The target was a peptidase M41 domain-containing protein from Planctomycetota.

Target sequence: MTDPQSESSPINDGDPPSETEGTESIAHRNELISTAHHEAGHAVMAVSLGRTIHKVSIAPGKPQFGAARLGHCEIKKGGSKGSHDRLEDDVLILLAGMVAEAQLTGRYCQRGAARDLKDVANLLCTRAASPRQHETLQRRMLSKTEHILSDAAHVEAIKTIANELLTKTTISGRLVRHHFQQAQQRKR

Starting binder sequence: DDDDFDDDFDDLDDEINDGFNYHSAFYDLLEDSNVSFSIEQVKKFWRDFYEYAKEYIKENKGLSKKEIRKEIKKKFFEMLEEFLEELAAEQ

Predicted starting complex, target first:
Amino acid sequence: MTDPQSESSPINDGDPPSETEGTESIAHRNELISTAHHEAGHAVMAVSLGRTIHKVSIAPGKPQFGAARLGHCEIKKGGSKGSHDRLEDDVLILLAGMVAEAQLTGRYCQRGAARDLKDVANLLCTRAASPRQHETLQRRMLSKTEHILSDAAHVEAIKTIANELLTKTTISGRLVRHHFQQAQQRKR
Amino acid sequence: DDDDFDDDFDDLDDEINDGFNYHSAFYDLLEDSNVSFSIEQVKKFWRDFYEYAKEYIKENKGLSKKEIRKEIKKKFFEMLEEFLEELAAEQ
């Protein structure tokens, strides 16, 4: 027993603690709001495309978002390939996160979008023969995602679901579908 | 018009297409660096890279396609490293 309470003295040695913590707290809250809109975008796109979602979460760490991997959609036969619509739908779901976040912030500036865009790149490599074709296709898919999510019912559903995520952290796919259906009914 | 990449860069497809997934590598390194970025910054990177590749091919028509592709891929990663450093400095 060598240390009876070795030094309970607070020391003010030029530690500037409070302003940094306040700034980090605001930045943390803003990041959480952005994440909630990001995940809401995935969820709303998935439901609007007929996918079944188990849950959506913004819990700390890596939230498991299953929208790109969950749900059973019948594959629509595009003219030349039977799986065109499934891959396109997967890309739309992946891009919806960053688009929904941009609706909140007014611009595309997302730390978390890199993983979604990597997944998009891996999906599109089977349809783009070159880096230039890839860029063209990705831009067209982004424009399509923006168009779909600009619909008033989609905008409303994203906001509602993001607020639910901020309050409850995790919500069920049934609640996502409920909010999307309610937003659709208010649309004229 | 000012964001259209179609015709200006179509000729590059035959010269640099070797099956390497440039976009997957790009976003993999962005993810690993955990930096914030904007779509405008990303568009500028790709425009700058394609402009470099276009000029490199024009100035090096005596090289084989294999040599050209190797040097363009090397330059891609050099430009990406600089891009990541610039993004990190803005955080």

All structures and changes in binding were predicted, not measured.

## Threonine at position 24

Threonine in place of Ser24, in the binder's second helix, pushed predicted binding downward. Both side chains hydrogen-bonded to target Asn122, but binder Asn21 lost its hydrogen bond to the backbone of target Ala121. The added methyl group may have crowded this spot, and new packing elsewhere did not compensate. The starting design remained the reference.

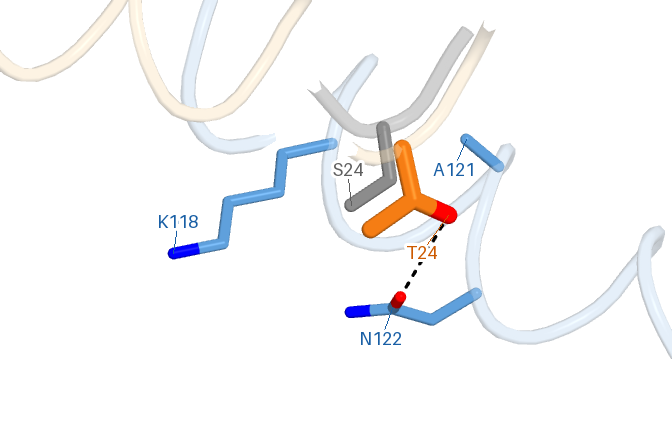
Threonine (new, orange) in place of Ser24 (old, gray), with target Lys118, Ala121 and Asn122 (blue). Only one of the repeated predictions is pictured each time, with dashes for its possible hydrogen bonds; the discussion ignores those that don't recur across predictions.

## Threonine at position 13

The binder's first helix received threonine in place of Asp13, and the predicted outcome was a steep decline. Aspartate had rested against target Ser130 and hydrogen-bonded to it, whereas threonine hardly reached it. A short, branched side chain apparently could not stand in for the carboxylate.

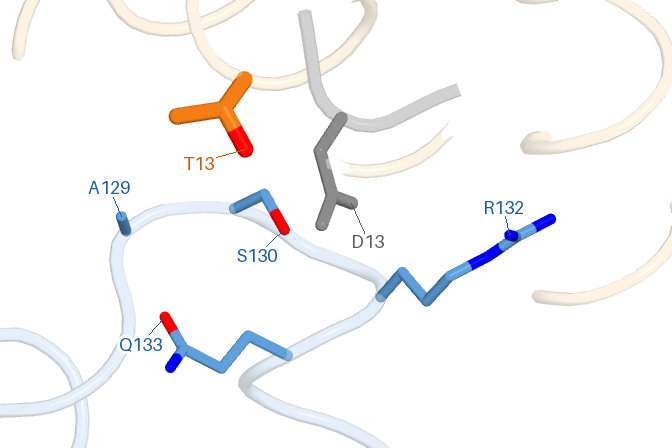
Threonine in place of Asp13, with target Ala129, Ser130, Arg132 and Gln133.

## Asparagine at position 13

Modelling asparagine in place of binder Asp13 suggested poorer binding. The amide still lay against target Ser130, but the hydrogen bond was gone. Keeping aspartate's shape probably explained the milder loss than with threonine, while the charged carboxylate seemed the better hydrogen-bond acceptor.

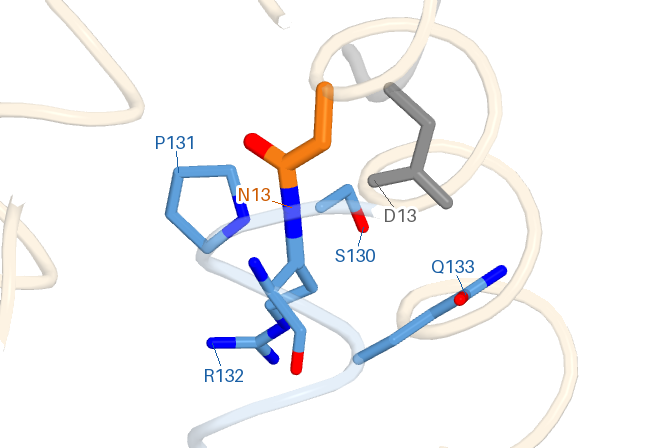
Asparagine in place of Asp13, with target Ser130, Pro131, Arg132 and Gln133.

## Leucine at position 21

Leucine in place of Asn21, in a binder loop, drove predicted binding sharply downward. Asparagine had hydrogen-bonded to the backbone of target Ala121, which a hydrocarbon side chain cannot do. The variant could not be placed reliably on the target, so the loss of that anchor was only a plausible cause.

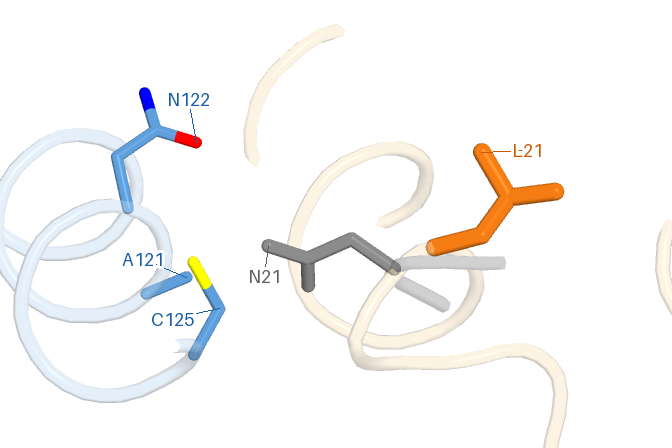
Leucine in place of Asn21, overlaid on the reference pose, with target Ala121, Asn122 and Cys125.

## Phenylalanine at position 27

With phenylalanine in place of Tyr27 in the binder's second helix, the computed result was a large decline. The ring still lay against target Leu117 and Lys118, but without a hydroxyl it could not hydrogen-bond to target Gln138. The polar tip appeared to matter in this design.

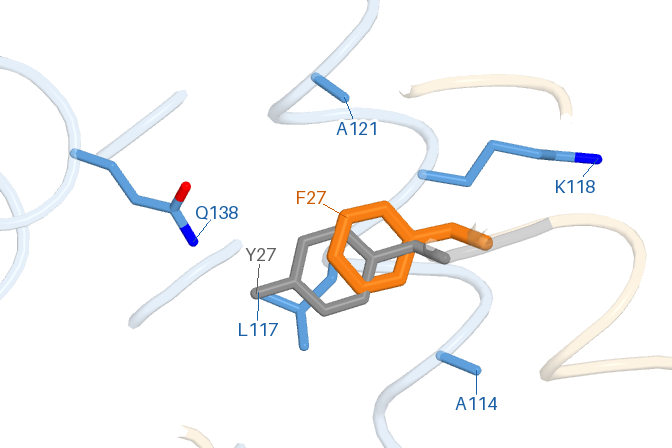
Phenylalanine in place of Tyr27, with target Ala114, Leu117, Lys118, Ala121 and Gln138.

## Aspartate at position 24

Predictions for aspartate in place of binder Ser24 pointed to much poorer binding. Serine had hydrogen-bonded to target Asn122, but the variant's pose was too uncertain to show what replaced that contact. A larger, charged group may have been hard to accommodate against the target helix.

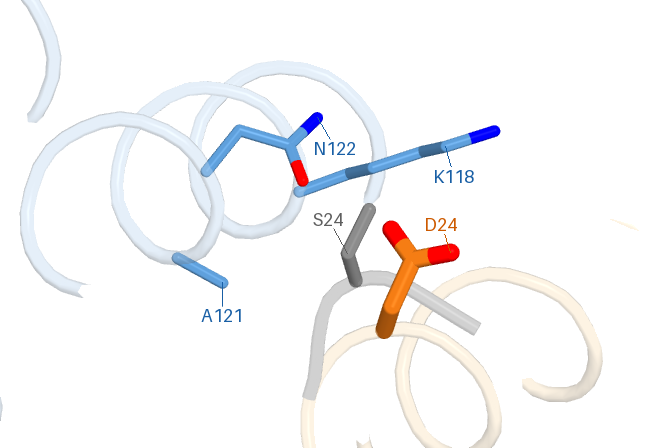
Aspartate in place of Ser24, with target Lys118, Ala121 and Asn122.

## Alanine at position 24

Alanine in place of binder Ser24 moved predicted binding upward. It gave up the hydrogen bond to target Asn122 and only grazed that residue, Lys118 and Ala121. Elsewhere, binder Asp13 gained a salt bridge to target Arg132, and binder Trp46 a hydrogen bond to target Glu135. Together with threonine and aspartate, this suggested that smallness mattered more here than polarity. The variant became the reference.

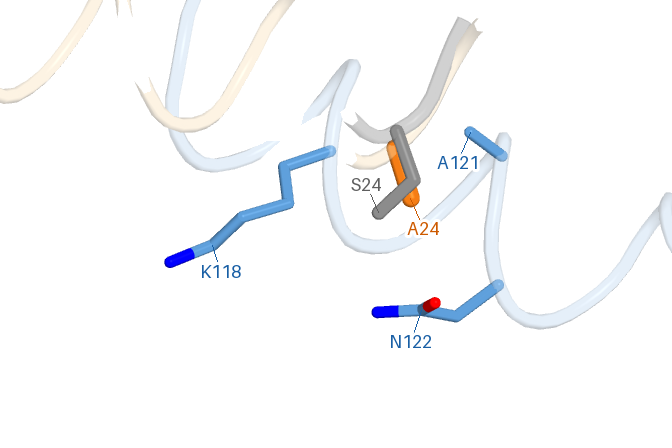
Alanine in place of Ser24, with target Lys118, Ala121 and Asn122.

## Arginine at position 31

The next edit put arginine in place of Glu31 in the binder's second helix, and predicted binding fell steeply. Glutamate had formed salt bridges with target Arg115 and Lys118. Arginine still leaned on Arg115 but brought positive charge close to Lys118, probably turning attraction into repulsion.

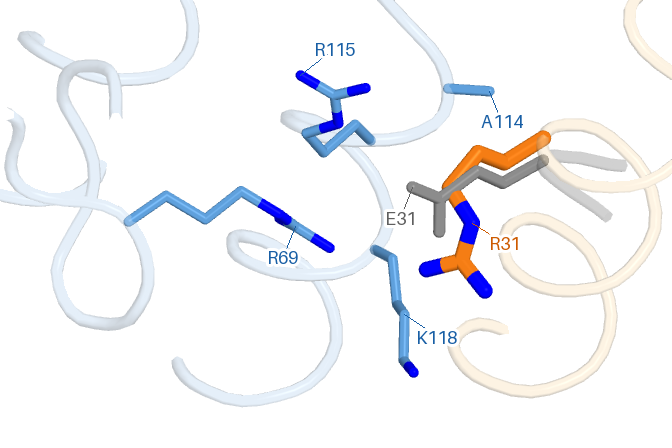
Arginine in place of Glu31, with target Arg69, Ala114, Arg115 and Lys118.

## Glutamate at position 28

Modelling glutamate in place of Asp28, also in the binder's second helix, suggested essentially unchanged binding. The longer acid kept contact with target Lys118 but lost the salt bridge, which therefore seemed to contribute little. The edit was not carried forward.

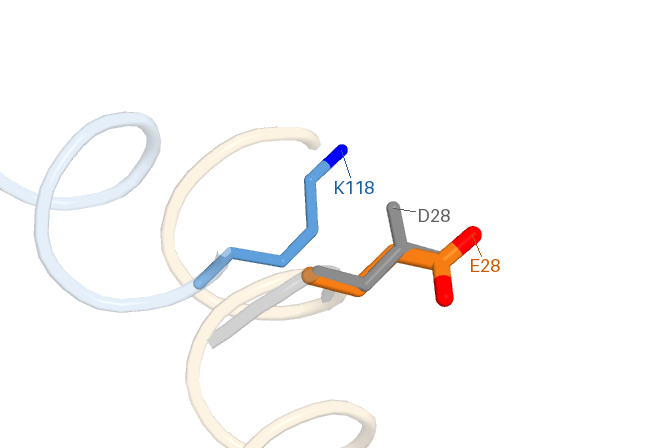
Glutamate in place of Asp28, with target Lys118.

## Leucine at position 91

Leucine in place of Gln91, the binder's last residue, lowered predicted binding. Glutamine had hydrogen-bonded to target Arg111, while leucine found no lasting contact. The bond between binder Trp46 and target Glu135 also disappeared. A polar residue seemed better suited to tethering the chain end to an arginine.

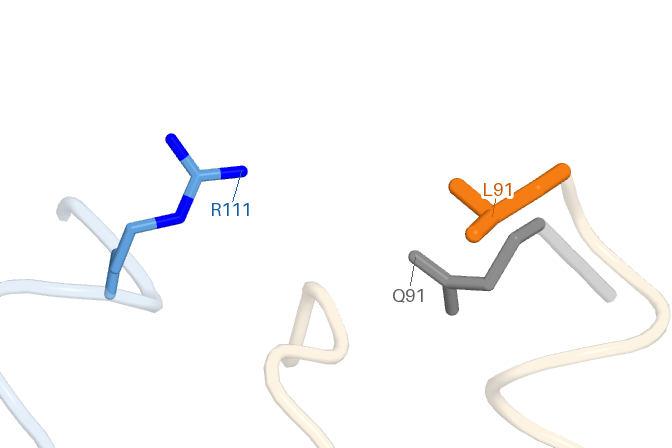
Leucine in place of Gln91, with target Arg111.

## Glutamate at position 37

A binder loop received glutamate in place of Phe37, and the predicted outcome was a decline. Phenylalanine had covered target Ala114 and Leu117 while its backbone hydrogen-bonded to that of target Gln110. Glutamate contacted only Gln110, bonding to its backbone. The pose shifted, and binder Asp10 and Asp13 lost their salt bridges to target Arg132. The nonpolar patch was probably a poor home for a charge.

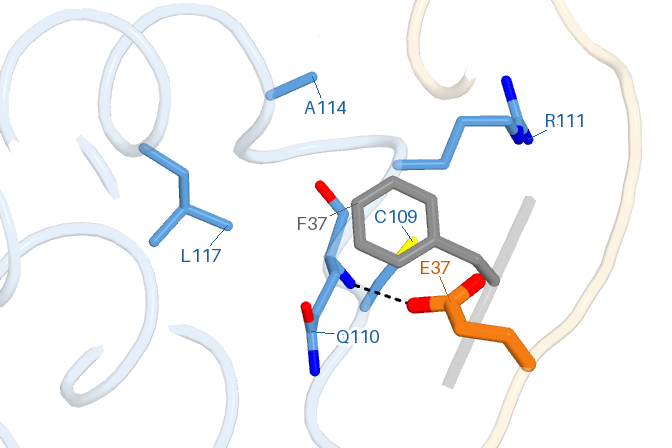
Glutamate in place of Phe37, with target Cys109, Gln110, Arg111, Ala114 and Leu117.

## Tyrosine at position 28

Predictions for tyrosine in place of binder Asp28 indicated about the same binding. The ring lay against target Lys118 without the salt bridge. Elsewhere, binder His23 gained a bond to the backbone of target Pro131, while bonds to target Arg132 and Glu135 were lost. Position 28 again appeared tolerant, and the reference stood.

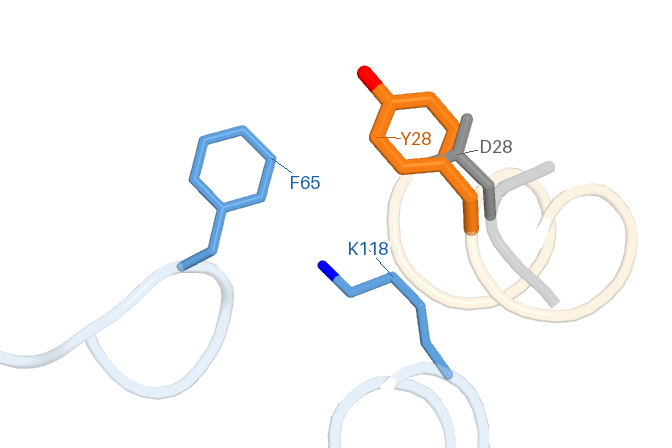
Tyrosine in place of Asp28, with target Phe65 and Lys118.

## Lysine at position 36

Lysine in place of Ser36, in a binder loop, left predicted binding about where it was. Serine had only brushed target Cys109 and Arg111, whereas lysine lay against Arg111 despite their like charges. Binder Asp10 and Asp13 lost their salt bridges to target Arg132. These contacts did not readily explain the neutral result, and the edit was not kept.

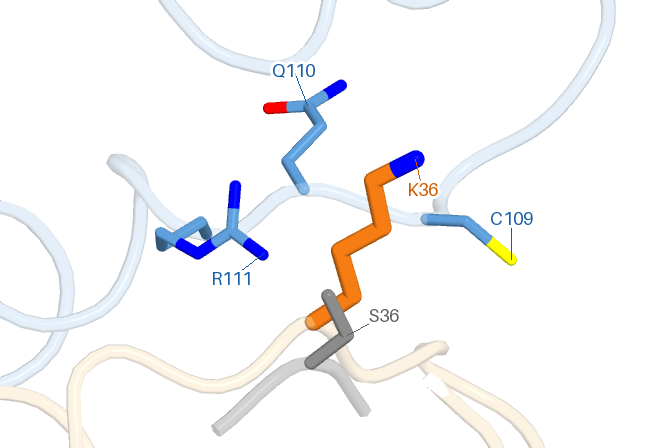
Lysine in place of Ser36, with target Cys109, Gln110 and Arg111.

## Leucine at position 37

With leucine in place of binder Phe37, the computed outcome was a decline. Leucine touched target Gln110 but lost both the backbone hydrogen bond to it and the packing against target Ala114 and Leu117. Binder Asn34 also lost its backbone bond to target Arg111. Since neither leucine nor glutamate covered the patch, the ring's size and shape seemed to count as well as its hydrophobicity.

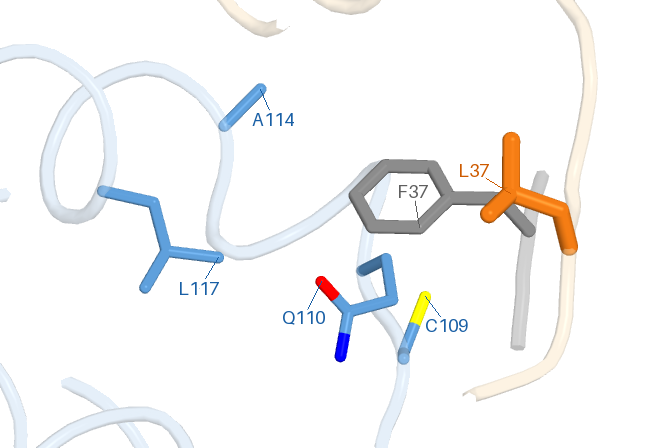
Leucine in place of Phe37, with target Cys109, Gln110, Ala114 and Leu117.

## Glutamine at position 31

Modelling glutamine in place of binder Glu31 suggested poorer binding. The neutral amide stayed against target Arg115 but could not keep the salt bridges to it and Lys118. Removing the charge cost less than reversing it had, as expected if this site depended on electrostatic attraction.

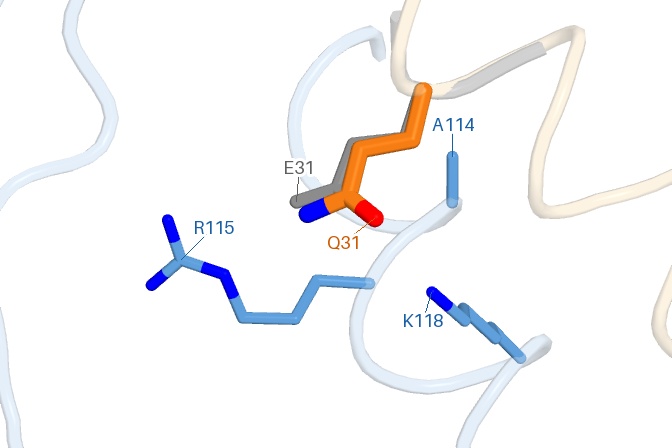
Glutamine in place of Glu31, with target Ala114, Arg115 and Lys118.

## Proline at position 23

Proline in place of His23, near the start of the binder's second helix, pushed predicted binding strongly upward. It kept histidine's packing against target Pro131 and His134 but gave up the contact and hydrogen bond with target Glu135. Binder Asn21 gained a hydrogen bond to target Asn122, and binder Trp46 settled against Pro131.

Proline often suits a helix's first turn and may have stiffened this segment in a favorable shape, although the contacts alone did not explain so large a gain. Indeed, binder Asn17 and Tyr27 lost their hydrogen bonds to target Ala129 and Gln138, so the tyrosine's bond was not essential in every setting. The variant became the reference.

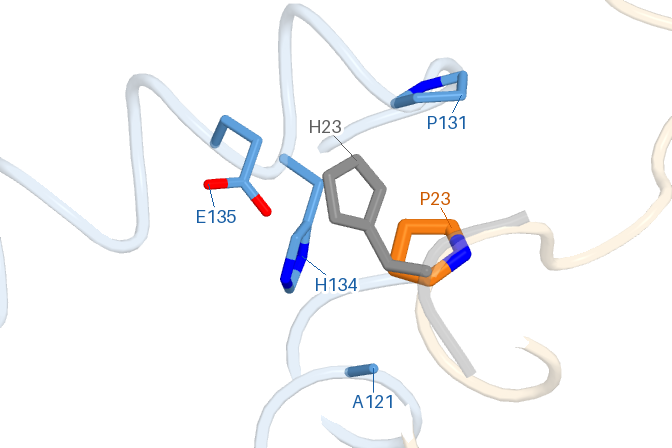
Proline in place of His23, with target Ala121, Pro131, His134 and Glu135.

## What the predictions favored

The best design carried proline in place of His23 and alanine in place of Ser24. It had a confidently modelled interface and was predicted to bind far better than the starting design.

Final binder sequence: DDDDFDDDFDDLDDEINDGFNYPAAFYDLLEDSNVSFSIEQVKKFWRDFYEYAKEYIKENKGLSKKEIRKEIKKKFFEMLEEFLEELAAEQ

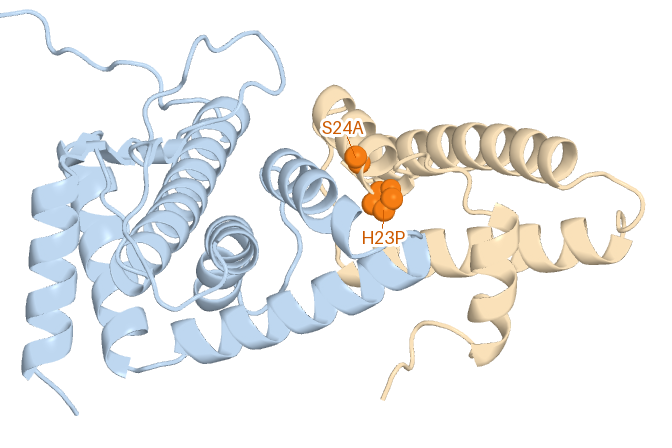
The final complex, with the target pale blue, the binder pale orange and the edited side chains as orange spheres.

The predictions favored compact residues early in the binder's second helix: proline at 23 against target Pro131 and His134, and alanine at 24 near target Asn122. They also favored aromatic rings over target Leu117, with tyrosine at binder position 27 and phenylalanine at 37.

Acids were preferred at binder position 31, where glutamate paired with target Arg115 and Lys118, and at 13, where aspartate met target Ser130 and Arg132. Amides suited binder positions 21 and 91, with asparagine bonding to target Ala121 and Asn122, and glutamine to target Arg111. Binder positions 28 and 36 tolerated the replacements tried.

The edits to avoid, by these predictions, were those that added bulk or charge at binder position 24, removed the charge at 13 or 31, put a positive charge at 31, took the hydroxyl from 27 or the ring from 37, or replaced the amides at 21 and 91 with a nonpolar side chain.